Interviewer: Which surface of the target, a CopG family transcriptional regulator from Chloroflexota, does this nanobody cover?

The target sequence is MRYARCIHNEGNEASLDVGSIYKVLRTTETEKASGMLRVVDNEGEDYLYPDDWFEPVPEREIASMLSEPLTIYVSQLVKTEIRDRANARGISMSAVVRTWIDERLDLPAQAGQAAS

The starting binder is QVQLQESGGGLVQPGGSLRLSCAASGRTSSIYPMSWFRQAPGKEREFVATASKYRGSTFYADSVQGRFTVSRDNAKNTVYLQMNSLKPEDTAVYYCAIYDQDSSGRWVLYWGQGTQVTVSS

The predicted pose of the binder on its target:
Amino acid sequence: MRYARCIHNEGNEASLDVGSIYKVLRTTETEKASGMLRVVDNEGEDYLYPDDWFEPVPEREIASMLSEPLTIYVSQLVKTEIRDRANARGISMSAVVRTWIDERLDLPAQAGQAAS
Amino acid sequence: QVQLQESGGGLVQPGGSLRLSCAASGRTSSIYPMSWFRQAPGKEREFVATASKYRGSTFYADSVQGRFTVSRDNAKNTVYLQMNSLKPEDTAVYYCAIYDQDSSGRWVLYWGQGTQVTVSS
């Protein structure tokens, strides 16, 4: 399990939001057996939390969510190159860029991505 | 600071039963999760059972599955271990282990002093 959705946060409300998805890191065998999960929380640091405060989220489900905007400015040349590749593949400019970001971050391919 | 008191250990014949208790007291009443570990002479401490607070889930080591039952009373901050069909290989010091928040809000592991369980004819 590499990702989990928070379903309970009583006593840690600044660090975890119910409904949010968090990255899960390795735990020791003692921590795991004792019902704990190591999570990168809202502050970007990893801590232990009770594992029954979370439910697993498959990586495929995460990769298929297109819910967060990212806005960047690029040179006119860069935009032209992205557009040319998008046209050649019959997909959006955004889909081209998402593929590159997912590859760089070593993430699963997003659902609905046109392959050539 | 949380304080843990185990009780209920003793000498029992093979096939017998014992019930262990671990009462937690101290700074916080939100103790979560509660676990049992054991250590036999010359061996490393090993996991036995865990009871979660939020979902009420239990988890057991393979060696005790079906023979031991962990439960908790959240109003008393107490975890229990019912040990049935005891075998000589269950002989060990049994430790209560509880995760609780420290002053910084981090979940840390606290251990009890242990209670001896001896299974012999």
């Amino acid at each position: 399990m590499r990702y989990a959705r928070c379903i309970h946060n009583e006593g840690n409300e600044a660090s975890l939001d119910v409904g949010s998805i968090y990255k899960v890191l390795r735990t020791t065998e003692t921590e795991k057996a004792s019902g704990m999960l190591r999570v990168v929380d809202n502050e970007g640091e990893d801590y232990l939390y009770p594992d029954d405060w979370f439910e697993p989220v498959p990586e495929r489900e995460i990769a298929s969510m297109l819910s967060e905007p990212l806005t960047i400015y690029v040179s006119q040349l860069v935009k032209t190159e992205i557009r040319d590749r998008a046209n050649a593949r019959g997909i959006s400019m955004s889909a081209v860029v998402r593929t590159w970001i997912d590859e760089r971050l070593d993430l699963p391919a997003q659902a609905g991505q046109a392959a050539s | 600071q949380v304080q843990l008191q185990e009780s209920g250990g003793g000498l029992v014949q093979p096939g017998g039963s014992l019930r262990l208790s671990c009462a937690a007291s101290g700074r916080t009443s939100s103790i979560y999760p509660m676990s049992w570990f054991r250590q036999a002479p010359g061996k490393e401490r090993e996991f036995v059972a865990t009871a979660s607070k939020y979902r009420g889930s239990t988890f057991y080591a393979d060696s005790v599955q079906g023979r031991f039952t962990v439960s908790r009373d959240n109003a008393k901050n107490t975890v229990y271990l019912q040990m049935n069909s005891l075998k000589p290989e269950d002989t060990a010091v049994y430790y209560c282990a509880i995760y609780d928040q420290d002053s910084s809000g981090r979940w840390v592991l606290y251990w009890g002093q242990g209670t001896q369980v001896t299974v012999s004819s």

Designer: It covers a helical stretch of the target at T30 to S34, strand residues M36 and Y47 to P50, a helical turn at D51 to W53, and loop residues between I7 and N12. All structures and binding outcomes here are computed predictions, with no assay behind them. Numbering runs sequentially along each chain and follows no antibody scheme. Every swap is in the binder, and each candidate is compared with the working design, the best so far.

Interviewer: Can I order Y99K, in CDR3, without worrying about losing binding?

Designer: No, predicted binding drops sharply. The binder's Y99 rests against the target's S34, M36 and L48, and with lysine the complex has no reliable placement. A positive charge is probably unwelcome beside those greasy methionine and leucine side chains.

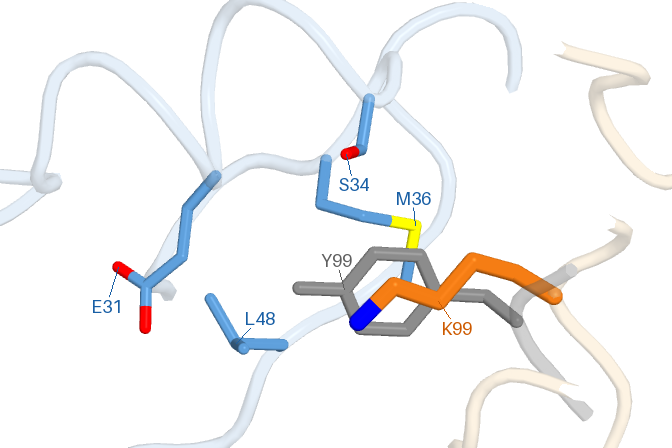
Y99K is shown with the target's E31, S34, M36 and L48, with the old side chain gray, the new one orange and target residues blue. Here and below, any dashes link polar atoms that lie close in one sampled model; the text goes by what most predictions agree on, which may be fewer bonds.

Interviewer: Characterise the effect of Y32L+T50D, in CDR1 and CDR2.

Designer: Strongly unfavourable in the prediction. The binder's Y32 lies against the target's P50, D52 and W53 and hydrogen-bonds to D52, while its T50 bonds to the backbone of the target's A33. The candidate yields no trustworthy arrangement. Losing the ring or burying an acid could each be responsible, and the pair cannot separate them.

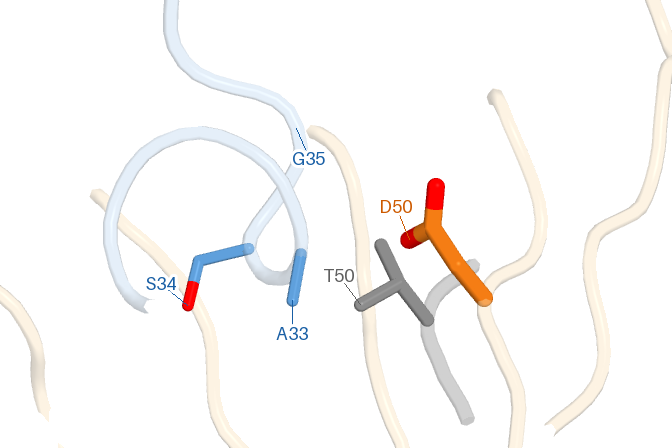
T50D is shown with the target's A33, S34 and G35.

Interviewer: Is binding lower or higher after Y99N?

Designer: Neither; it is predicted to be essentially the same. Asparagine gives up the contact with the target's L48 but keeps M36 and hydrogen-bonds to S34, including its backbone. The binder's S35 and F37 also settle against that serine. So the ring seems replaceable when a neutral side chain compensates, which lysine apparently cannot. The working design keeps Y99.

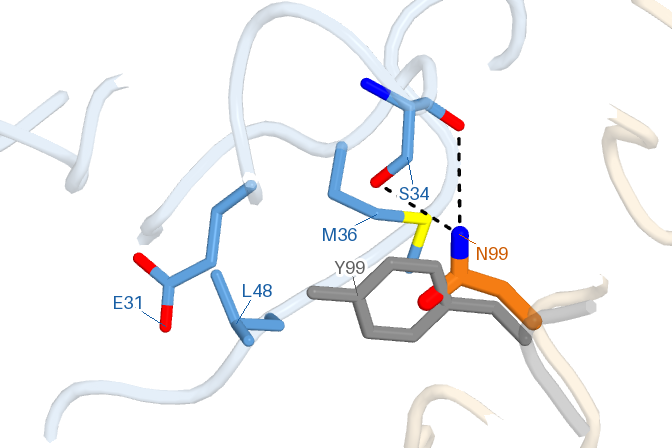
Y99N is shown with the target's E31, S34, M36 and L48.

Interviewer: Is Y32K bad news for binding?

Designer: Yes, very bad news for predicted binding. Tyrosine's contacts with the target's P50, D52 and W53 give way to an uncertain placement of the whole binder. Lysine might seem a natural partner for aspartate, but I infer that the flat ring against proline and tryptophan matters more.

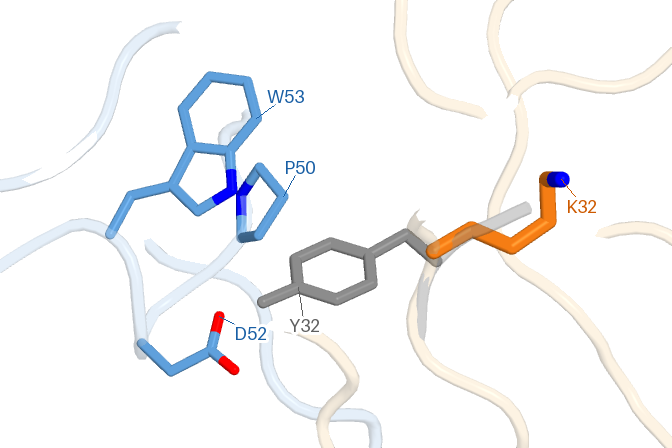
Y32K is shown with the target's P50, D52 and W53.

Interviewer: Can I order P33D, in CDR1, and expect to keep binding?

Designer: No, binding is expected to fall steeply. The binder's proline sits against the target's G35 and M36, and aspartate leaves no dependable model of the complex. A carboxylate there would probably have to shed water without finding a positive partner.

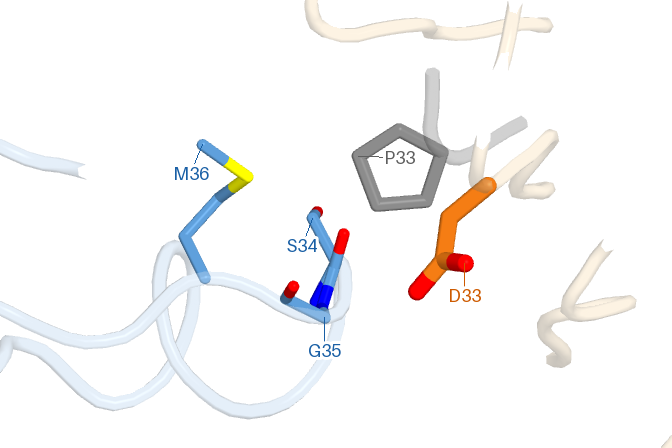
P33D is shown with the target's S34, G35 and M36.

Interviewer: How would you characterise P33A+S35T, both in CDR1?

Designer: Neutral: predicted binding is about unaltered. Alanine leaves the target's G35 and M36 and only grazes S34, and threonine, like the serine before it, makes little contact. The binder's T50 loses its bond to the target's A33, and its Y54 loses contact with I7. The contacts don't explain why this costs so little, but proline is evidently dispensable. Neither swap is kept.

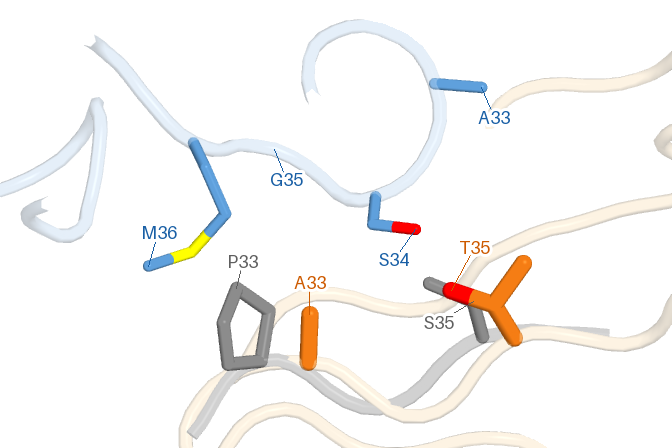
P33A+S35T is shown with the target's A33, S34, G35 and M36.

Interviewer: Does Q101R, in CDR3, leave binding lower or higher?

Designer: Higher, by prediction, and it joins the working design. Glutamine hydrogen-bonds to the target's N12, whereas arginine only brushes it, so the direct contacts don't account for the gain. Attraction to this acidic part of the target, which includes E10, is one possibility.

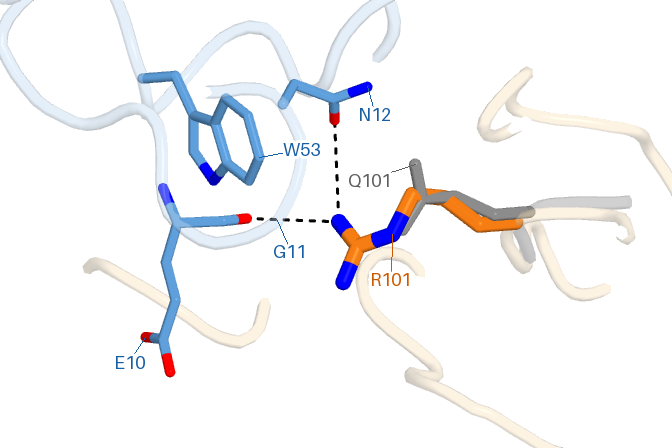
Q101R is shown with the target's E10, G11, N12 and W53.

Interviewer: Is Y54F, in CDR2, bad news?

Designer: Yes, modelled binding weakens, so the swap is set aside. Both rings lie against the target's I7, H8, D52 and W53. The new residue even adds a backbone hydrogen bond to D52, and the binder's R55 gains one to the backbone of the target's own F54. Chemically only a hydroxyl is removed, and these contacts leave the decline unexplained.

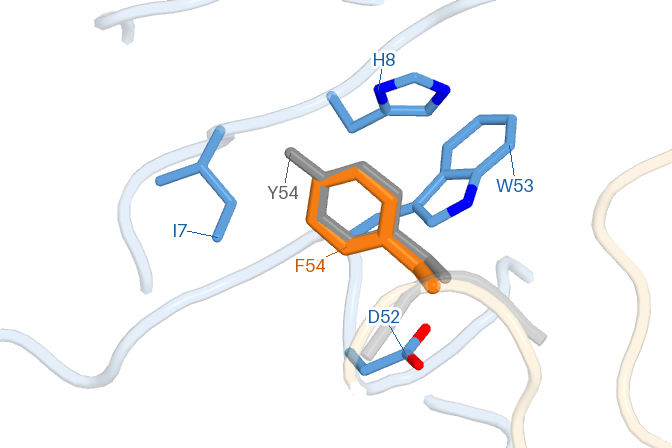
Y54F is shown with the target's I7, H8, D52 and W53.

Interviewer: Can I order R55H, also in CDR2, without losing binding?

Designer: No, predicted binding drops. The binder's R55 leans on the target's D52 and makes a backbone hydrogen bond with it. Histidine holds no lasting contact, and the binder's Y32 comes away from the target's P50. A shorter, mostly neutral side chain probably suits this acidic edge less well.

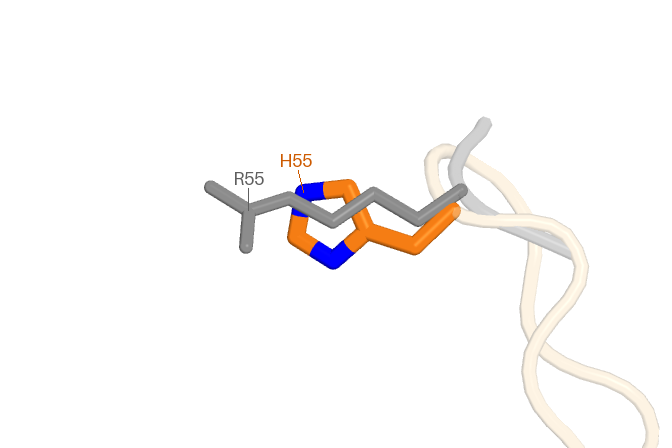
R55H is shown with the old binder laid onto the new pose and no target residue close enough to draw.

Interviewer: Characterise the effect of Y54W.

Designer: Neutral, with computed binding about level. Tryptophan covers the same target residues as tyrosine, I7, H8, D52 and W53, and adds a hydrogen bond to H8. The site seems to have room for a larger ring without rewarding it. The working design keeps Y54.

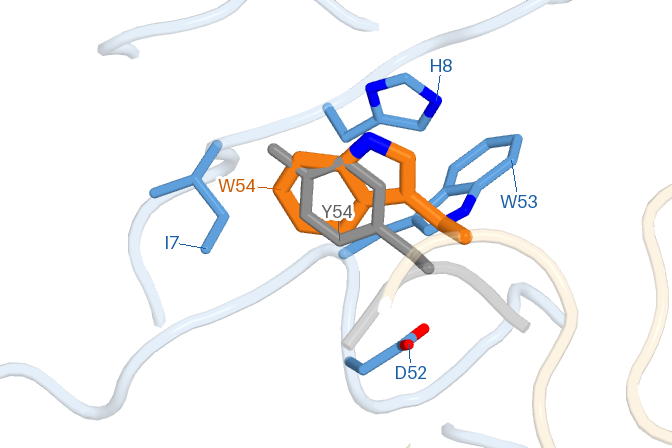
Y54W is shown with the target's I7, H8, D52 and W53.

Interviewer: Is binding lower or higher after R55N?

Designer: Lower in the prediction. Asparagine fails to keep arginine's hold on the target's D52. The binder's S52 also loses its hydrogen bond to that aspartate, and its Y54 slips off the target's I7. Together with histidine, this suggests that arginine's reach or charge helps seat the loop, so R55 stays.

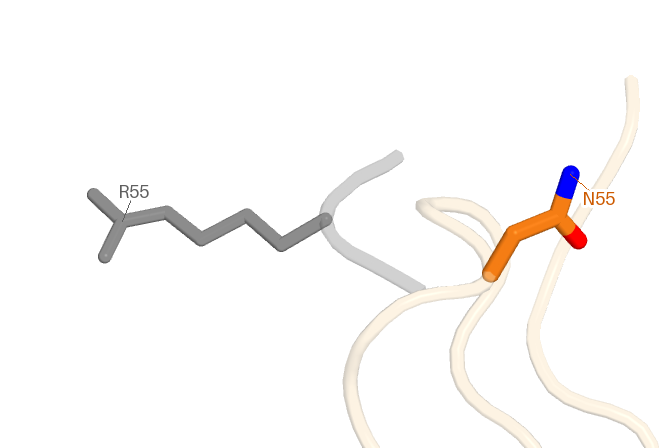
R55N is shown with the old binder laid onto the new pose and no target residue near enough to draw.

Interviewer: Is S52K+Y54F, both in CDR2, bad news for binding?

Designer: No, it is good news for predicted binding, and both swaps enter the working design. The binder's S52 hydrogen-bonds to the target's D52; lysine instead lies along that residue and reaches D51 to form a salt bridge. Phenylalanine keeps the ring contacts and adds a backbone bond to D52. Since Y54F alone scores worse, lysine is the likely source of the gain, though the two may cooperate.

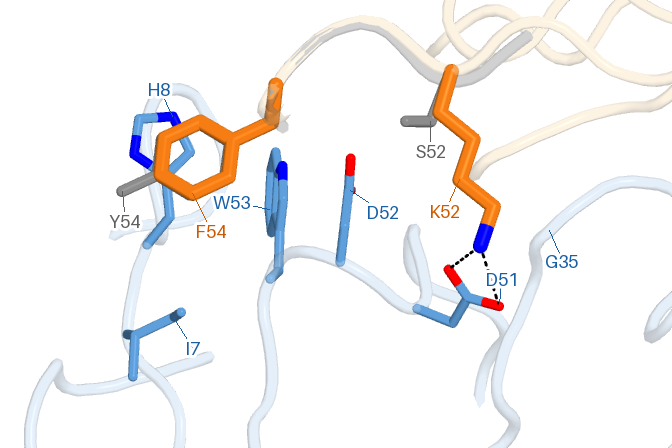
S52K+Y54F is shown with the target's I7, H8, G35, D51, D52 and W53.

Interviewer: Can I order L109Q, in CDR3, without worrying about binding?

Designer: Yes, binding is expected to hold steady. Leucine only skims the target's T30, while glutamine hydrogen-bonds to S34. Meanwhile the binder's R101 loses a bond it makes to the target's N12 in the current working design. The changes may cancel, and L109 stays.

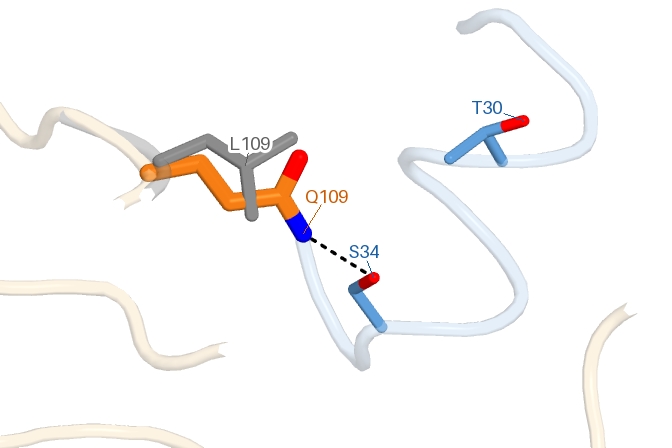
L109Q is shown with the target's T30 and S34.

Interviewer: How would you characterise R106H, in CDR3?

Designer: Neutral: the predicted effect is negligible. Arginine both touches and hydrogen-bonds to the target's Y47, and histidine keeps only the touch. That bond seems to be worth little, perhaps because water can replace it. The working design keeps R106.

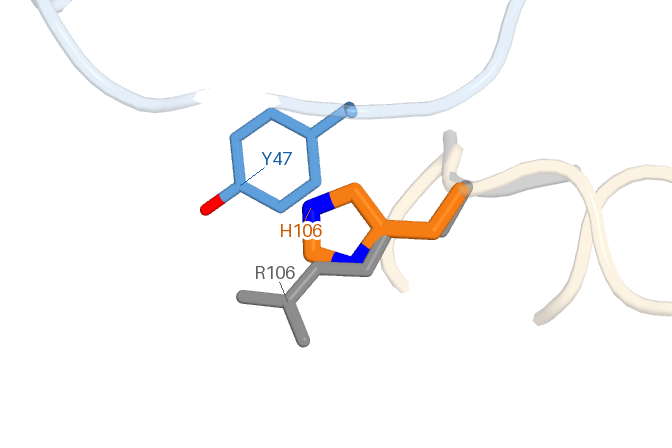
R106H is shown with the target's Y47.

Interviewer: Is binding lower or higher after P33N?

Designer: Predicted binding is higher, and the swap is carried forward. Proline's packing against the target's G35 and M36 gives way to hydrogen bonds with the backbone of S34 and G35, and the binder's F37 gains contact with A33. The binder's K52 and F54 give up some contact with the target's D52, and F54 leaves I7. Asparagine's neutral amide can donate hydrogen bonds, which plausibly explains why it helps where the similarly shaped aspartate fails and alanine offers nothing.

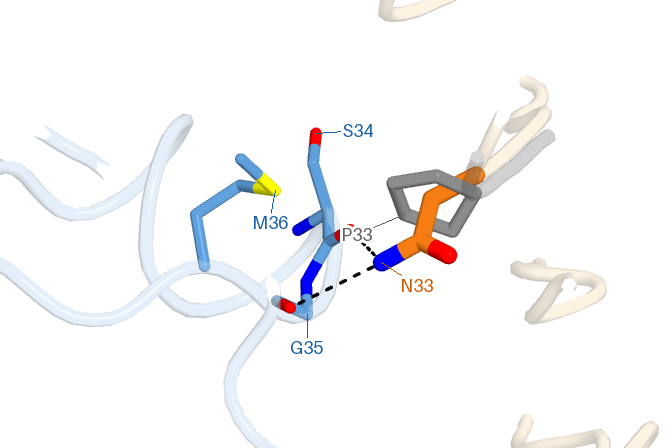
P33N is shown with the target's S34, G35 and M36.

Interviewer: Is Y32W+R101A bad news?

Designer: Yes, computed binding suffers, and neither swap is kept. Tryptophan stays against the target's P50 and W53 and reaches E10, but lacks the hydrogen bond that tyrosine now makes to W53. Alanine loses the bond R101 now makes to the backbone of the target's E10, along with its contact with G11. Elsewhere the binder's G105 lets go of the target's N12, among mixed gains and losses. Either swap could be responsible.

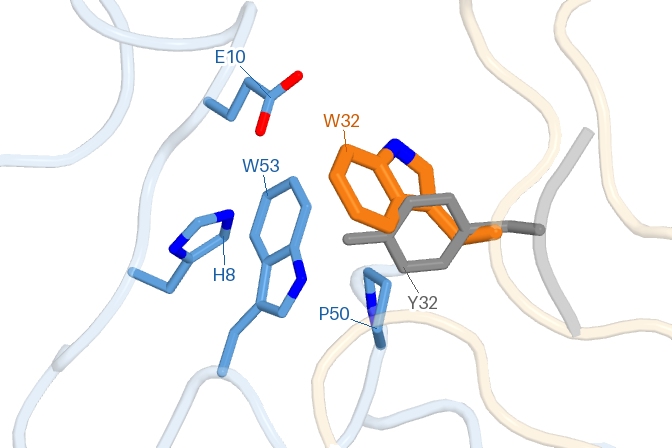
Y32W is shown with the target's H8, E10, P50 and W53.

Interviewer: Can I order W107V, in CDR3, without losing binding?

Designer: No, binding is predicted to drop. The binder's W107 spreads across the target's M36, L48, Y49, P50 and W53 and hydrogen-bonds to N12. Valine touches only L48. The binder's K53 gains a salt bridge to the target's E10 as other contacts shift, but that apparently cannot repay uncovering so much nonpolar surface. W107 stays.

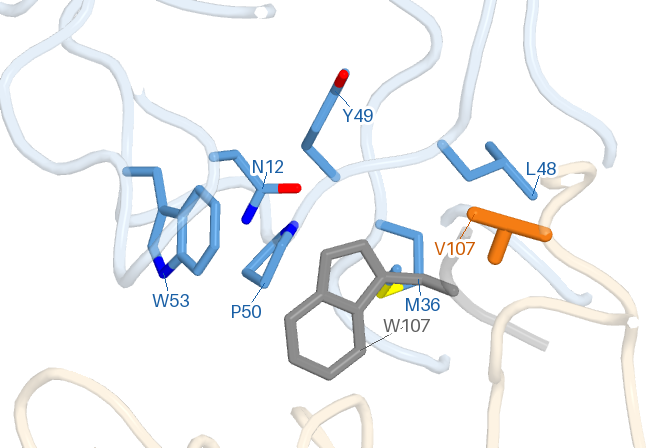
W107V is shown with the target's N12, M36, L48, Y49, P50 and W53.

Interviewer: Which design comes out best overall?

Designer: The one carrying P33N+S52K+Y54F+Q101R. Its predicted binding is far better than that of the start, and its interface is modelled with confidence.

Its sequence is QVQLQESGGGLVQPGGSLRLSCAASGRTSSIYNMSWFRQAPGKEREFVATAKKFRGSTFYADSVQGRFTVSRDNAKNTVYLQMNSLKPEDTAVYYCAIYDRDSSGRWVLYWGQGTQVTVSS

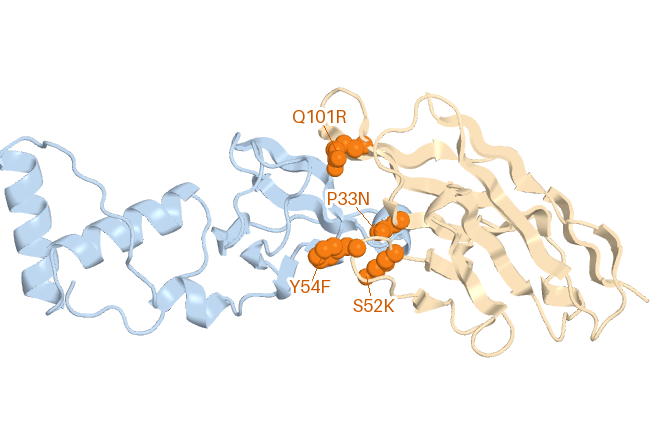
The whole final complex is shown with the target pale blue, the binder pale orange and side chains that differ from the start as orange spheres.

Interviewer: What does this target want from a binder?

Designer: The predictions favour aromatic cover for its central patch, with the binder's W107 across the target's M36 and L48 to P50, and its Y32 against P50 and W53. They favour positive side chains near the acidic edges: the binder's K52 by the target's D51, R55 by D52 and R101 by E10. Along the target's S34 and G35 they favour neutral hydrogen bonding from the binder's N33, with its T50, F37 and F47 supporting the contact at A33.

Binder position 99 takes tyrosine or asparagine, and 54 takes tyrosine or tryptophan, with phenylalanine faring well only alongside K52. Positions 106 and 109 tolerate the swaps tried. The predictions disfavour lysine at 32 or 99, aspartate at 33, and shorter replacements for R55 or W107. Charge seems to help around the rim and hurt in the middle, and an added hydrogen bond alone does not ensure better predicted binding.